# Designing a nanobody against FliS

The target is the bacterial flagellar secretion chaperone FliS: MYGGVNGHQRYLQTAVETAHPARLVVMLYDGALRFLAQAQEAMTQRNYEQQNHYLQKAQRILAELISSLDFTKGGEVAENLFRIYIYLYNQLVQANLEDDSAKVQHAIALLSELREAWDAVATQVETPVTMGTPAKVSLHG

The starting nanobody, numbered sequentially along its chain, is: EVQLVESGGGLVQAGGSLRLSCVASGIISSKSLLAWYRQPPGNERDWVATIRRRFTAYADSVKGRFTVSRDNAKNTLYLQMNSLEPEDTATYYCWDQHEFIWGQGTLVTVSS

A model of the two together, with the target as the first chain:
């Protein structure tokens, strides 16, 4: 854990030079979270076709996030994000194989925390700070 | 259509080495995320290693002992496994993120 909410926000701000602007990253996270929620609903109804459909859509977004990482500019931050995205991707693979909605719920929780950290970064980049301290965010789930 | 075929599994004594291969029947994009998973007897399928282009990631339990690599000219994913332990006994599967497909698996048995 890289400290409290301020630590995660500063950590991600250092990585603002990734291939995707911070706002685009937030939009990708929102898309993944929407698909995961739809997958969870499908799993509750035992609709395996829709479960597979929405989990695959979320996995495609994770693959896009992985592909957008710039290890030459991002350094340790890009490496850590790569590990986190691989972990999440693998959790979704296993959730689909085992019909395990708890793994999807865990993925939603972690992605939501990361999303808030990126949103804080995107807001600070889009609105130059002239008066206040950036909002704190946390990477720990 | 792409099919994945694993090979190279077998019986090996603890401390030994094996090299697993996963050959694709079609062309795999050099940008595809490819991975190895393993399923110990009676247990869940666990992630082992992932490769995308030149970047790799490993499960903590295999770091320093296993190496994932790929040969794009041969459409082949490799897993070099060194210093094998009985806990590495499992069926090893390859996974292709682009096609969302699994191979059939290859059994590795490590005896003490």
């Amino acid at each position: 854990m890289y400290g409290g909410v301020n630590g995660h926000q500063r950590y991600l701000q250092t990585a603002v030079e990734t291939a995707h602007p911070a706002r685009l990253v937030v939009m990708l996270y929102d898309g993944a979270l929407r698909f995961l929620a739809q997958a969870q609903e499908a799993m509750t109804q035992r609709n395996y076709e829709q479960q597979n459909h929405y989990l695959q859509k979320a996995q495609r977004i994770l693959a896009e996030l992985i592909s957008s990482l710039d290890f030459t500019k991002g350094g340790e931050v890009a490496e850590n994000l790569f590990r986190i995205y691989i972990y999440l991707y693998n959790q979704l693979v296993q959730a689909n194989l085992e019909d395990d909605s708890a793994k999807v719920q865990h993925a939603i929780a972690l992605l939501s925390e990361l999303r808030e950290a990126w949103d804080a970064v995107a807001t600070q980049v889009e609105t130059p700070v002239t008066m206040g301290t950036p909002a704190k965010v946390s990477l720990h789930g | 259509e792409v099919q994945l075929v694993e090979s190279g599994g077998g019986l090996v004594q603890a401390g030994g080495s094996l090299r697993l291969s996963c050959v694709a029947s079609g062309i795999i994009s050099s940008k595809s995320l490819l991975a190895w998973y393993r399923q110990p007897p009676g247990n869940e399928r666990d992630w082992v290693a992932t490769i995308r282009r030149r970047f790799t990631a490993y499960a903590d339990s295999v770091k320093g002992r296993f190496t994932v690599s790929r040969d794009n000219a041969k459409n082949t994913l490799y897993l070099q496994m060194n210093s094998l332990e009985p806990e590495d006994t499992a069926t090893y599967y390859c996974w292709d993120q682009h096609e969302f497909i699994w191979g059939q698996g290859t059994l590795v048995t490590v005896s003490s």

All structures and binding effects here are computed, not measured, and may be mistaken.

## 1. Positions 33 and 57

The first mutant changes the nanobody's leucine 33 to isoleucine (CDR1) and alanine 57 to leucine (CDR2), and is predicted to be a stronger binder than the starting design. Ile33 keeps FliS Ile66 and adds Ala63, while Leu57 extends from FliS Phe82 to Arg83 and Ile86. Fuller coverage of this largely nonpolar surface probably helps, though either mutation could be responsible. This mutant becomes the incumbent.

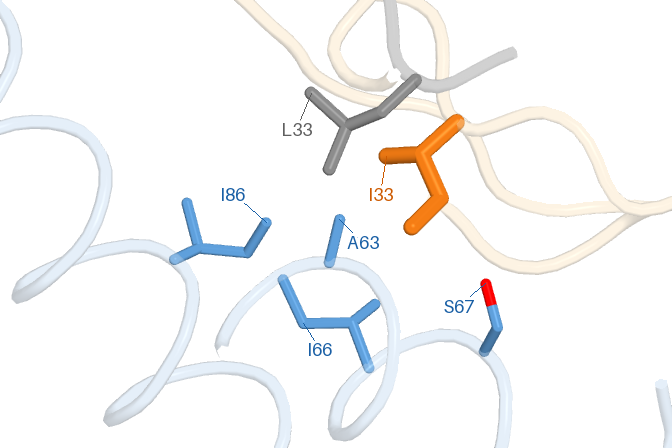
Leucine 33 to isoleucine near FliS Ala63 and Ile66, with the old side chain gray, the new one orange and target residues blue. The close-ups each come from a single predicted structure, whose polar contacts are dashed; the text follows the consensus of the predictions, so the two can differ.

## 2. Positions 31 and 100

With lysine 31 to asparagine (CDR1) and phenylalanine 100 to arginine (CDR3), the mutant performs far worse than the incumbent in prediction and is dropped. No reliable pose emerges. Lys31 only grazed FliS Ser67, whereas Phe100 lay against the target's Gln56, Gln59 and Arg60. Repulsion between the arginines is a plausible but unconfirmed cause.

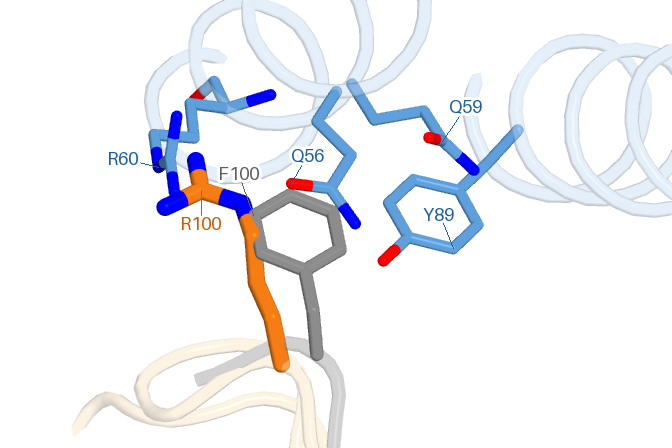
Phenylalanine 100 to arginine, overlaid on the earlier pose beside FliS Gln56, Gln59 and Arg60.

## 3. Positions 53 and 55

After arginine 53 to lysine and phenylalanine 55 to tyrosine, both in CDR2, one would expect binding about as tight as the incumbent's. Neither residue at 53 touches the target consistently, and both rings at 55 rest on FliS Phe71, so the added hydroxyl seems to offer little. The incumbent stays.

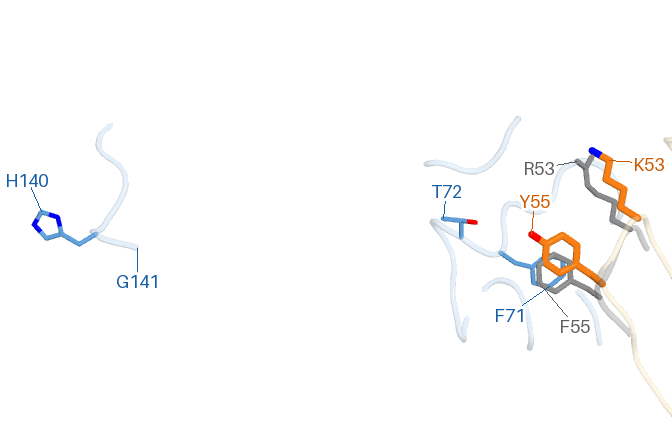
Arginine 53 to lysine and phenylalanine 55 to tyrosine, with FliS Phe71 and Thr72.

## 4. Positions 95 and 97

Tryptophan 95 to leucine and glutamine 97 to arginine, both in CDR3, send predicted binding downward. Trp95 packed against and hydrogen-bonded to FliS Tyr89, which Leu95 scarcely reaches. Arg97 keeps the glutamine's contacts with Tyr89 and adds a hydrogen bond to FliS Asn90, apparently too little to compensate. Neither mutation is kept.

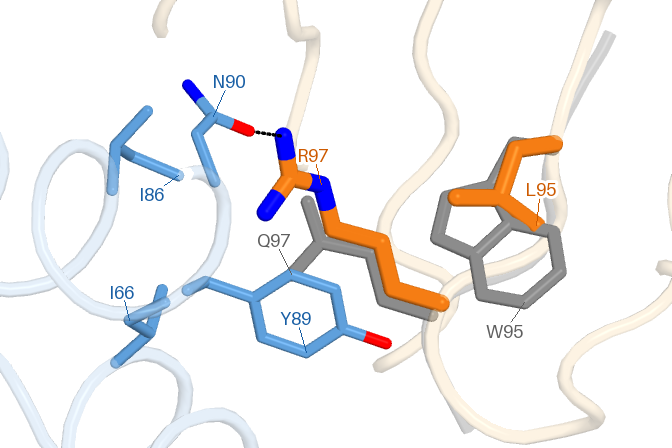
Tryptophan 95 to leucine and glutamine 97 to arginine, near FliS Tyr89 and Asn90.

## 5. Positions 31 and 52

The mutant with lysine 31 to tryptophan and arginine 52 to isoleucine (CDR2) is modelled as a far weaker binder than the incumbent and is discarded. Its placement is uncertain. Arg52 hydrogen-bonded to the FliS backbone at Ile66, Ser67 and Leu69 and packed against Phe71. Isoleucine may be too short for this site, or the bulky Trp31 may interfere.

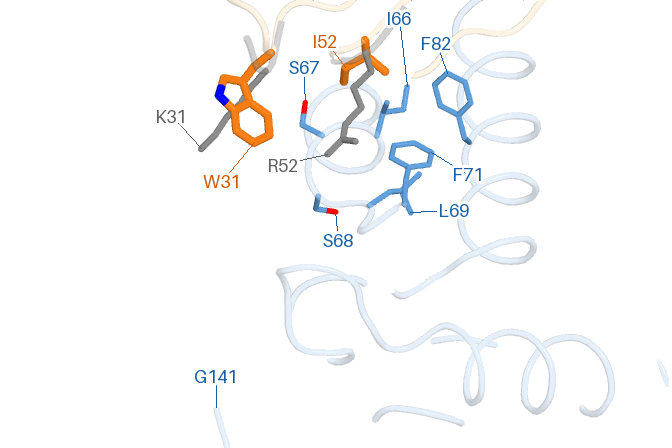
Lysine 31 to tryptophan and arginine 52 to isoleucine, near FliS Ile66, Ser67, Leu69 and Phe71.

## 6. Positions 57 and 100

Leucine 57 to asparagine with phenylalanine 100 to methionine is predicted to perform far worse than the incumbent, which stays. The mutant has no dependable pose. An amide may sit poorly where Leu57 covered FliS Phe82 and Ile86, but the ring facing the target's Gln56, Gln59 and Arg60 is gone too.

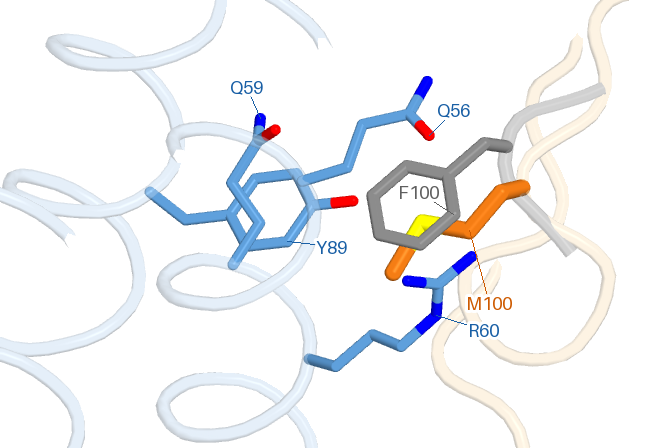
Phenylalanine 100 to methionine, overlaid on the earlier pose beside FliS Gln56, Gln59 and Arg60.

## 7. Position 52

With arginine 52 to tyrosine alone, one would expect tighter binding than the incumbent's. Tyr52 gives up the arginine's hydrogen bonds to the target backbone and packs against FliS Ile66 and Phe82. Those bonds are evidently dispensable, and an aromatic ring probably suits these hydrophobic neighbors better than a charge. Tyr52 is carried forward.

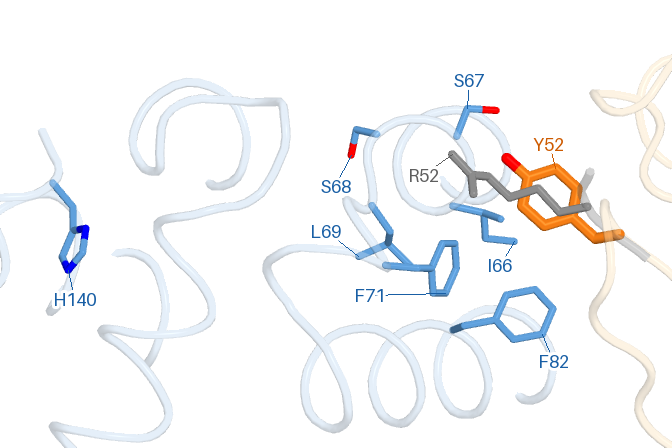
Arginine 52 to tyrosine, near FliS Ile66, Phe71 and Phe82.

## 8. Positions 55 and 100

Phenylalanine 55 to arginine plus phenylalanine 100 to methionine moves computed binding upward, and both are kept. Arg55 still lies against FliS Phe71 and Phe82, and turns simple contact with Glu79 into a salt bridge, the likeliest source of the gain. Met100 touches the same target residues as the ring did. Its acceptance here casts suspicion on Asn57 in mutant 6.

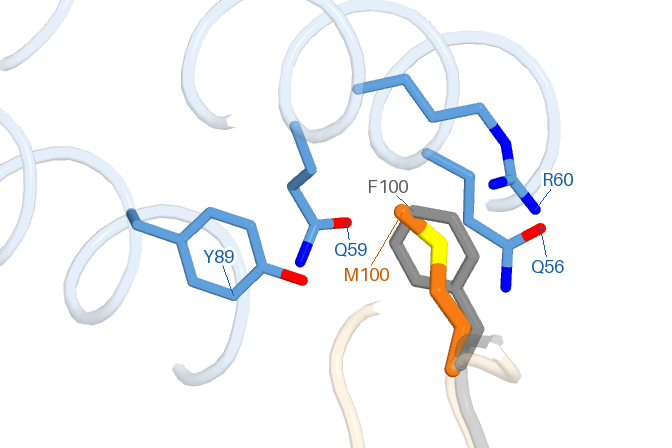
Phenylalanine 100 to methionine, beside FliS Gln56, Gln59 and Arg60.

## 9. Positions 53 and 95

The mutant with arginine 53 to glutamine and tryptophan 95 to methionine is a stronger predicted binder and replaces the incumbent. Position 53 still has no lasting target contact. Met95 stays against FliS Tyr89 but loses the tryptophan's hydrogen bond to it and the contact with Val93. Meanwhile, the nanobody's Trp47 picks up FliS Ile86, and its Tyr52 picks up Phe71. The mutated residues' own contacts do not explain the gain.

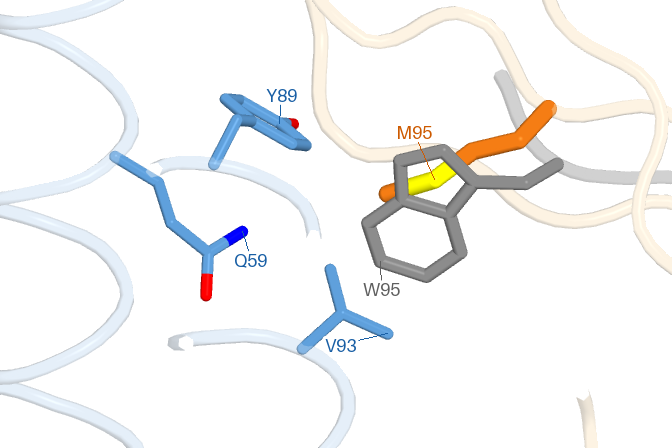
Tryptophan 95 to methionine, near FliS Tyr89 and Val93.

## 10. Positions 33 and 57

Isoleucine 33 to valine with leucine 57 to serine performs on a par with the incumbent in the model, and is not adopted. Of their FliS partners, Val33 retains only Ile66 and Ser57 only Phe82. The nanobody's His98 now meets FliS Ala63, perhaps offsetting the loss. A small polar residue can therefore be tolerated at 57.

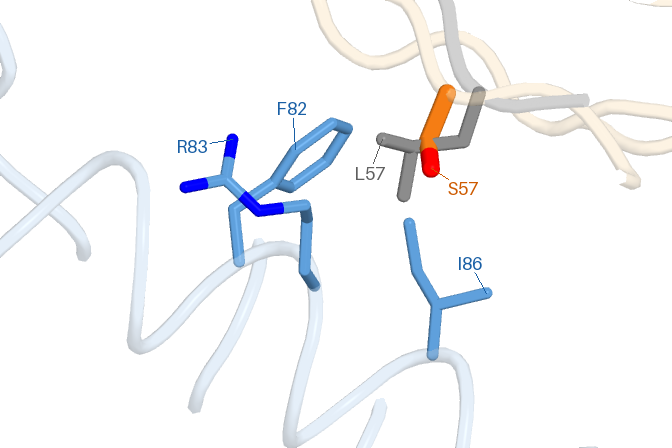
Leucine 57 to serine, near FliS Phe82, Arg83 and Ile86.

## 11. Positions 57 and 95

Given leucine 57 to alanine and methionine 95 to tryptophan, one would expect much weaker binding than the incumbent's. Ala57 merely brushes FliS Phe82 and Ile86, while Trp95 packs against FliS Tyr89 without its former hydrogen bond. Since serine was tolerated at 57, lost bulk alone is an incomplete explanation. Both reversions are rejected.

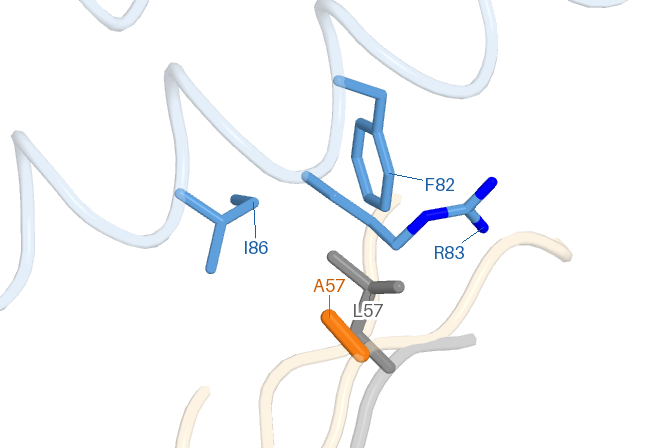
Leucine 57 to alanine, near FliS Phe82, Arg83 and Ile86.

## 12. Positions 33 and 52

Isoleucine 33 to alanine and tyrosine 52 to glutamate drive predicted binding sharply downward. Ala33 loses FliS Ala63 and Ile66, and Glu52 keeps Phe82 but loses Ile66 and Phe71. Uncovering Ile66 while placing a charge beside nonpolar residues is probably costly. The incumbent remains.

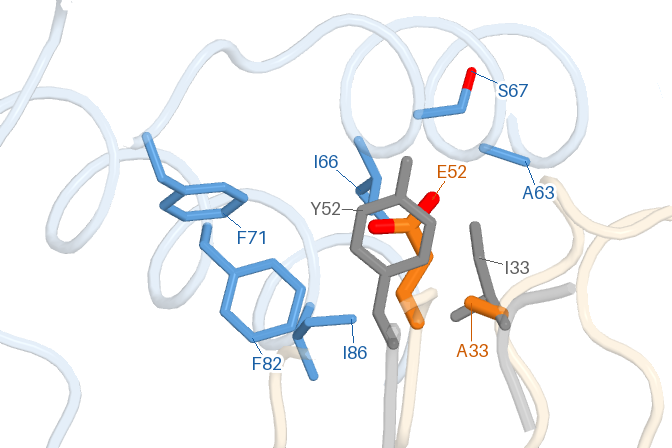
Isoleucine 33 to alanine and tyrosine 52 to glutamate, near FliS Ala63, Ile66, Phe71 and Phe82.

## 13. Positions 97 and 100

The mutant with glutamine 97 to tyrosine and methionine 100 to isoleucine is computed to be a stronger binder and becomes the incumbent. Both keep their predecessors' FliS partners: Tyr89 and Asn90 for Tyr97, and Gln56, Gln59 and Arg60 for Ile100. Between them, the nanobody's His98 gains packing with FliS Ala63 and a hydrogen bond to Ser67, so the benefit may come from a better-seated CDR3.

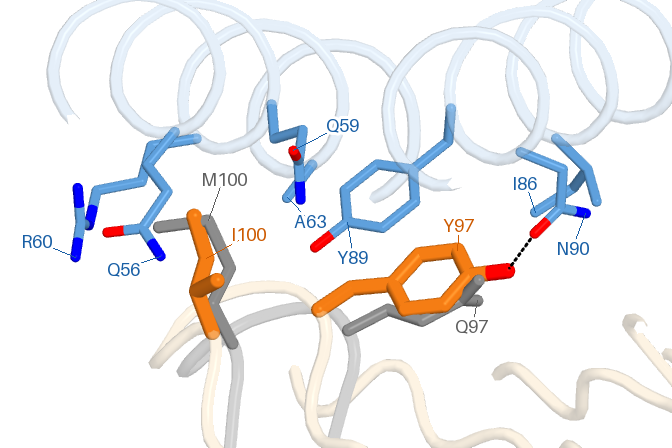
Glutamine 97 to tyrosine and methionine 100 to isoleucine, near FliS Gln59, Arg60, Tyr89 and Asn90.

## 14. Positions 33 and 52

Isoleucine 33 to phenylalanine with tyrosine 52 to serine is predicted to perform far worse than the incumbent and is set aside. Phe33 keeps FliS Ile66 and trades Ala63 for Ser67. Ser52 makes no stable contact, whereas the tyrosine covered the target's Ile66, Ser67, Phe71 and Phe82 and hydrogen-bonded to the Ser67 backbone. Losing that ring is the likelier cause.

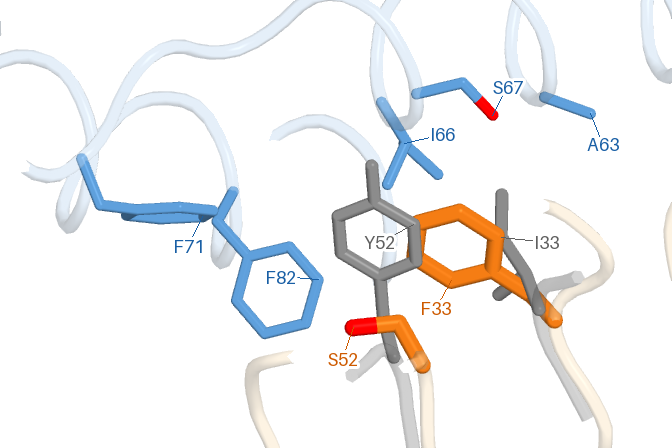
Isoleucine 33 to phenylalanine and tyrosine 52 to serine, near FliS Ile66, Ser67, Phe71 and Phe82.

## 15. Position 57

With leucine 57 to valine, one would expect binding about as tight as the incumbent's. Val57 loses FliS Arg83 but keeps Phe82 and Ile86, suggesting that the Arg83 contact matters little. Leu57 is retained.

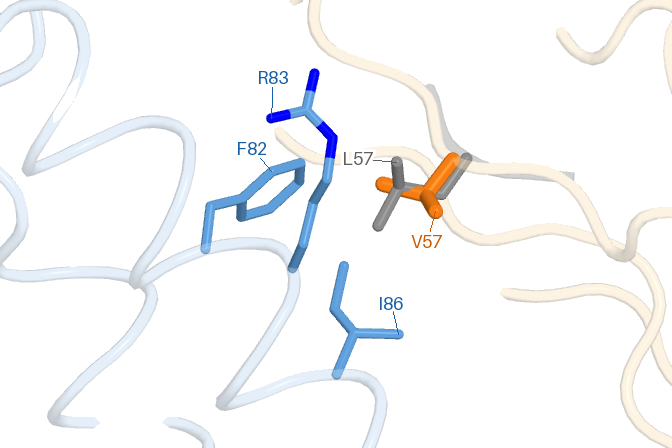
Leucine 57 to valine, near FliS Phe82, Arg83 and Ile86.

## The final design

The best design is mutant 13, predicted to bind far better than the start, with a confidently modelled interface. It carries Ile33, Tyr52, Gln53, Arg55, Leu57, Met95, Tyr97 and Ile100.

Its sequence is: EVQLVESGGGLVQAGGSLRLSCVASGIISSKSILAWYRQPPGNERDWVATIYQRRTLYADSVKGRFTVSRDNAKNTLYLQMNSLEPEDTATYYCMDYHEIIWGQGTLVTVSS

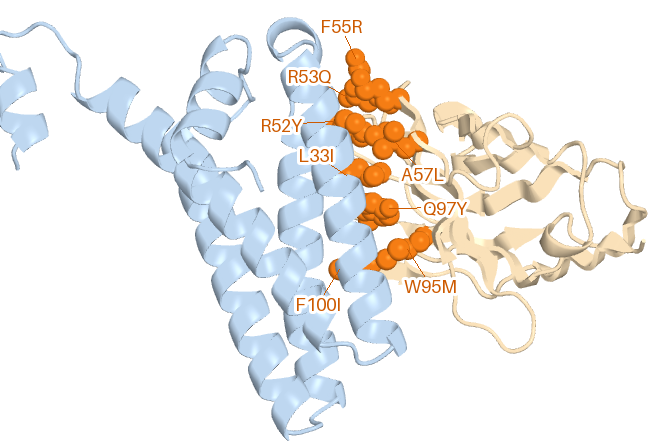
The final complex, with FliS pale blue, the nanobody pale orange and side chains that differ from the start as orange spheres.

## What FliS wants from a binder

The predictions favor covering the nonpolar helical surface formed by FliS Ile66, Phe71, Phe82 and Ile86. The clearest preference is tyrosine at nanobody position 52, the only gain traced to a single mutation. Isoleucine suits 33, and leucine or valine suits 57. Arginine at 55 supplies both packing and a positive charge for FliS Glu79.

In CDR3, the models favor methionine at 95 and tyrosine at 97 against FliS Tyr89, with His98 reaching the target's Ala63 and Ser67. A hydrophobic residue at 100 lies along FliS Gln56, Gln59 and Arg60. The framework's Tyr37, Arg45, Trp47, Thr50 and Trp102 meet FliS Ile86, Asn90, Val93 and Gln94, but were never varied.

The predictions argue against isoleucine, glutamate or serine at 52, alanine at 33, asparagine or alanine at 57, leucine at 95 and arginine at 100. Each appeared alongside another mutation, so these warnings are provisional.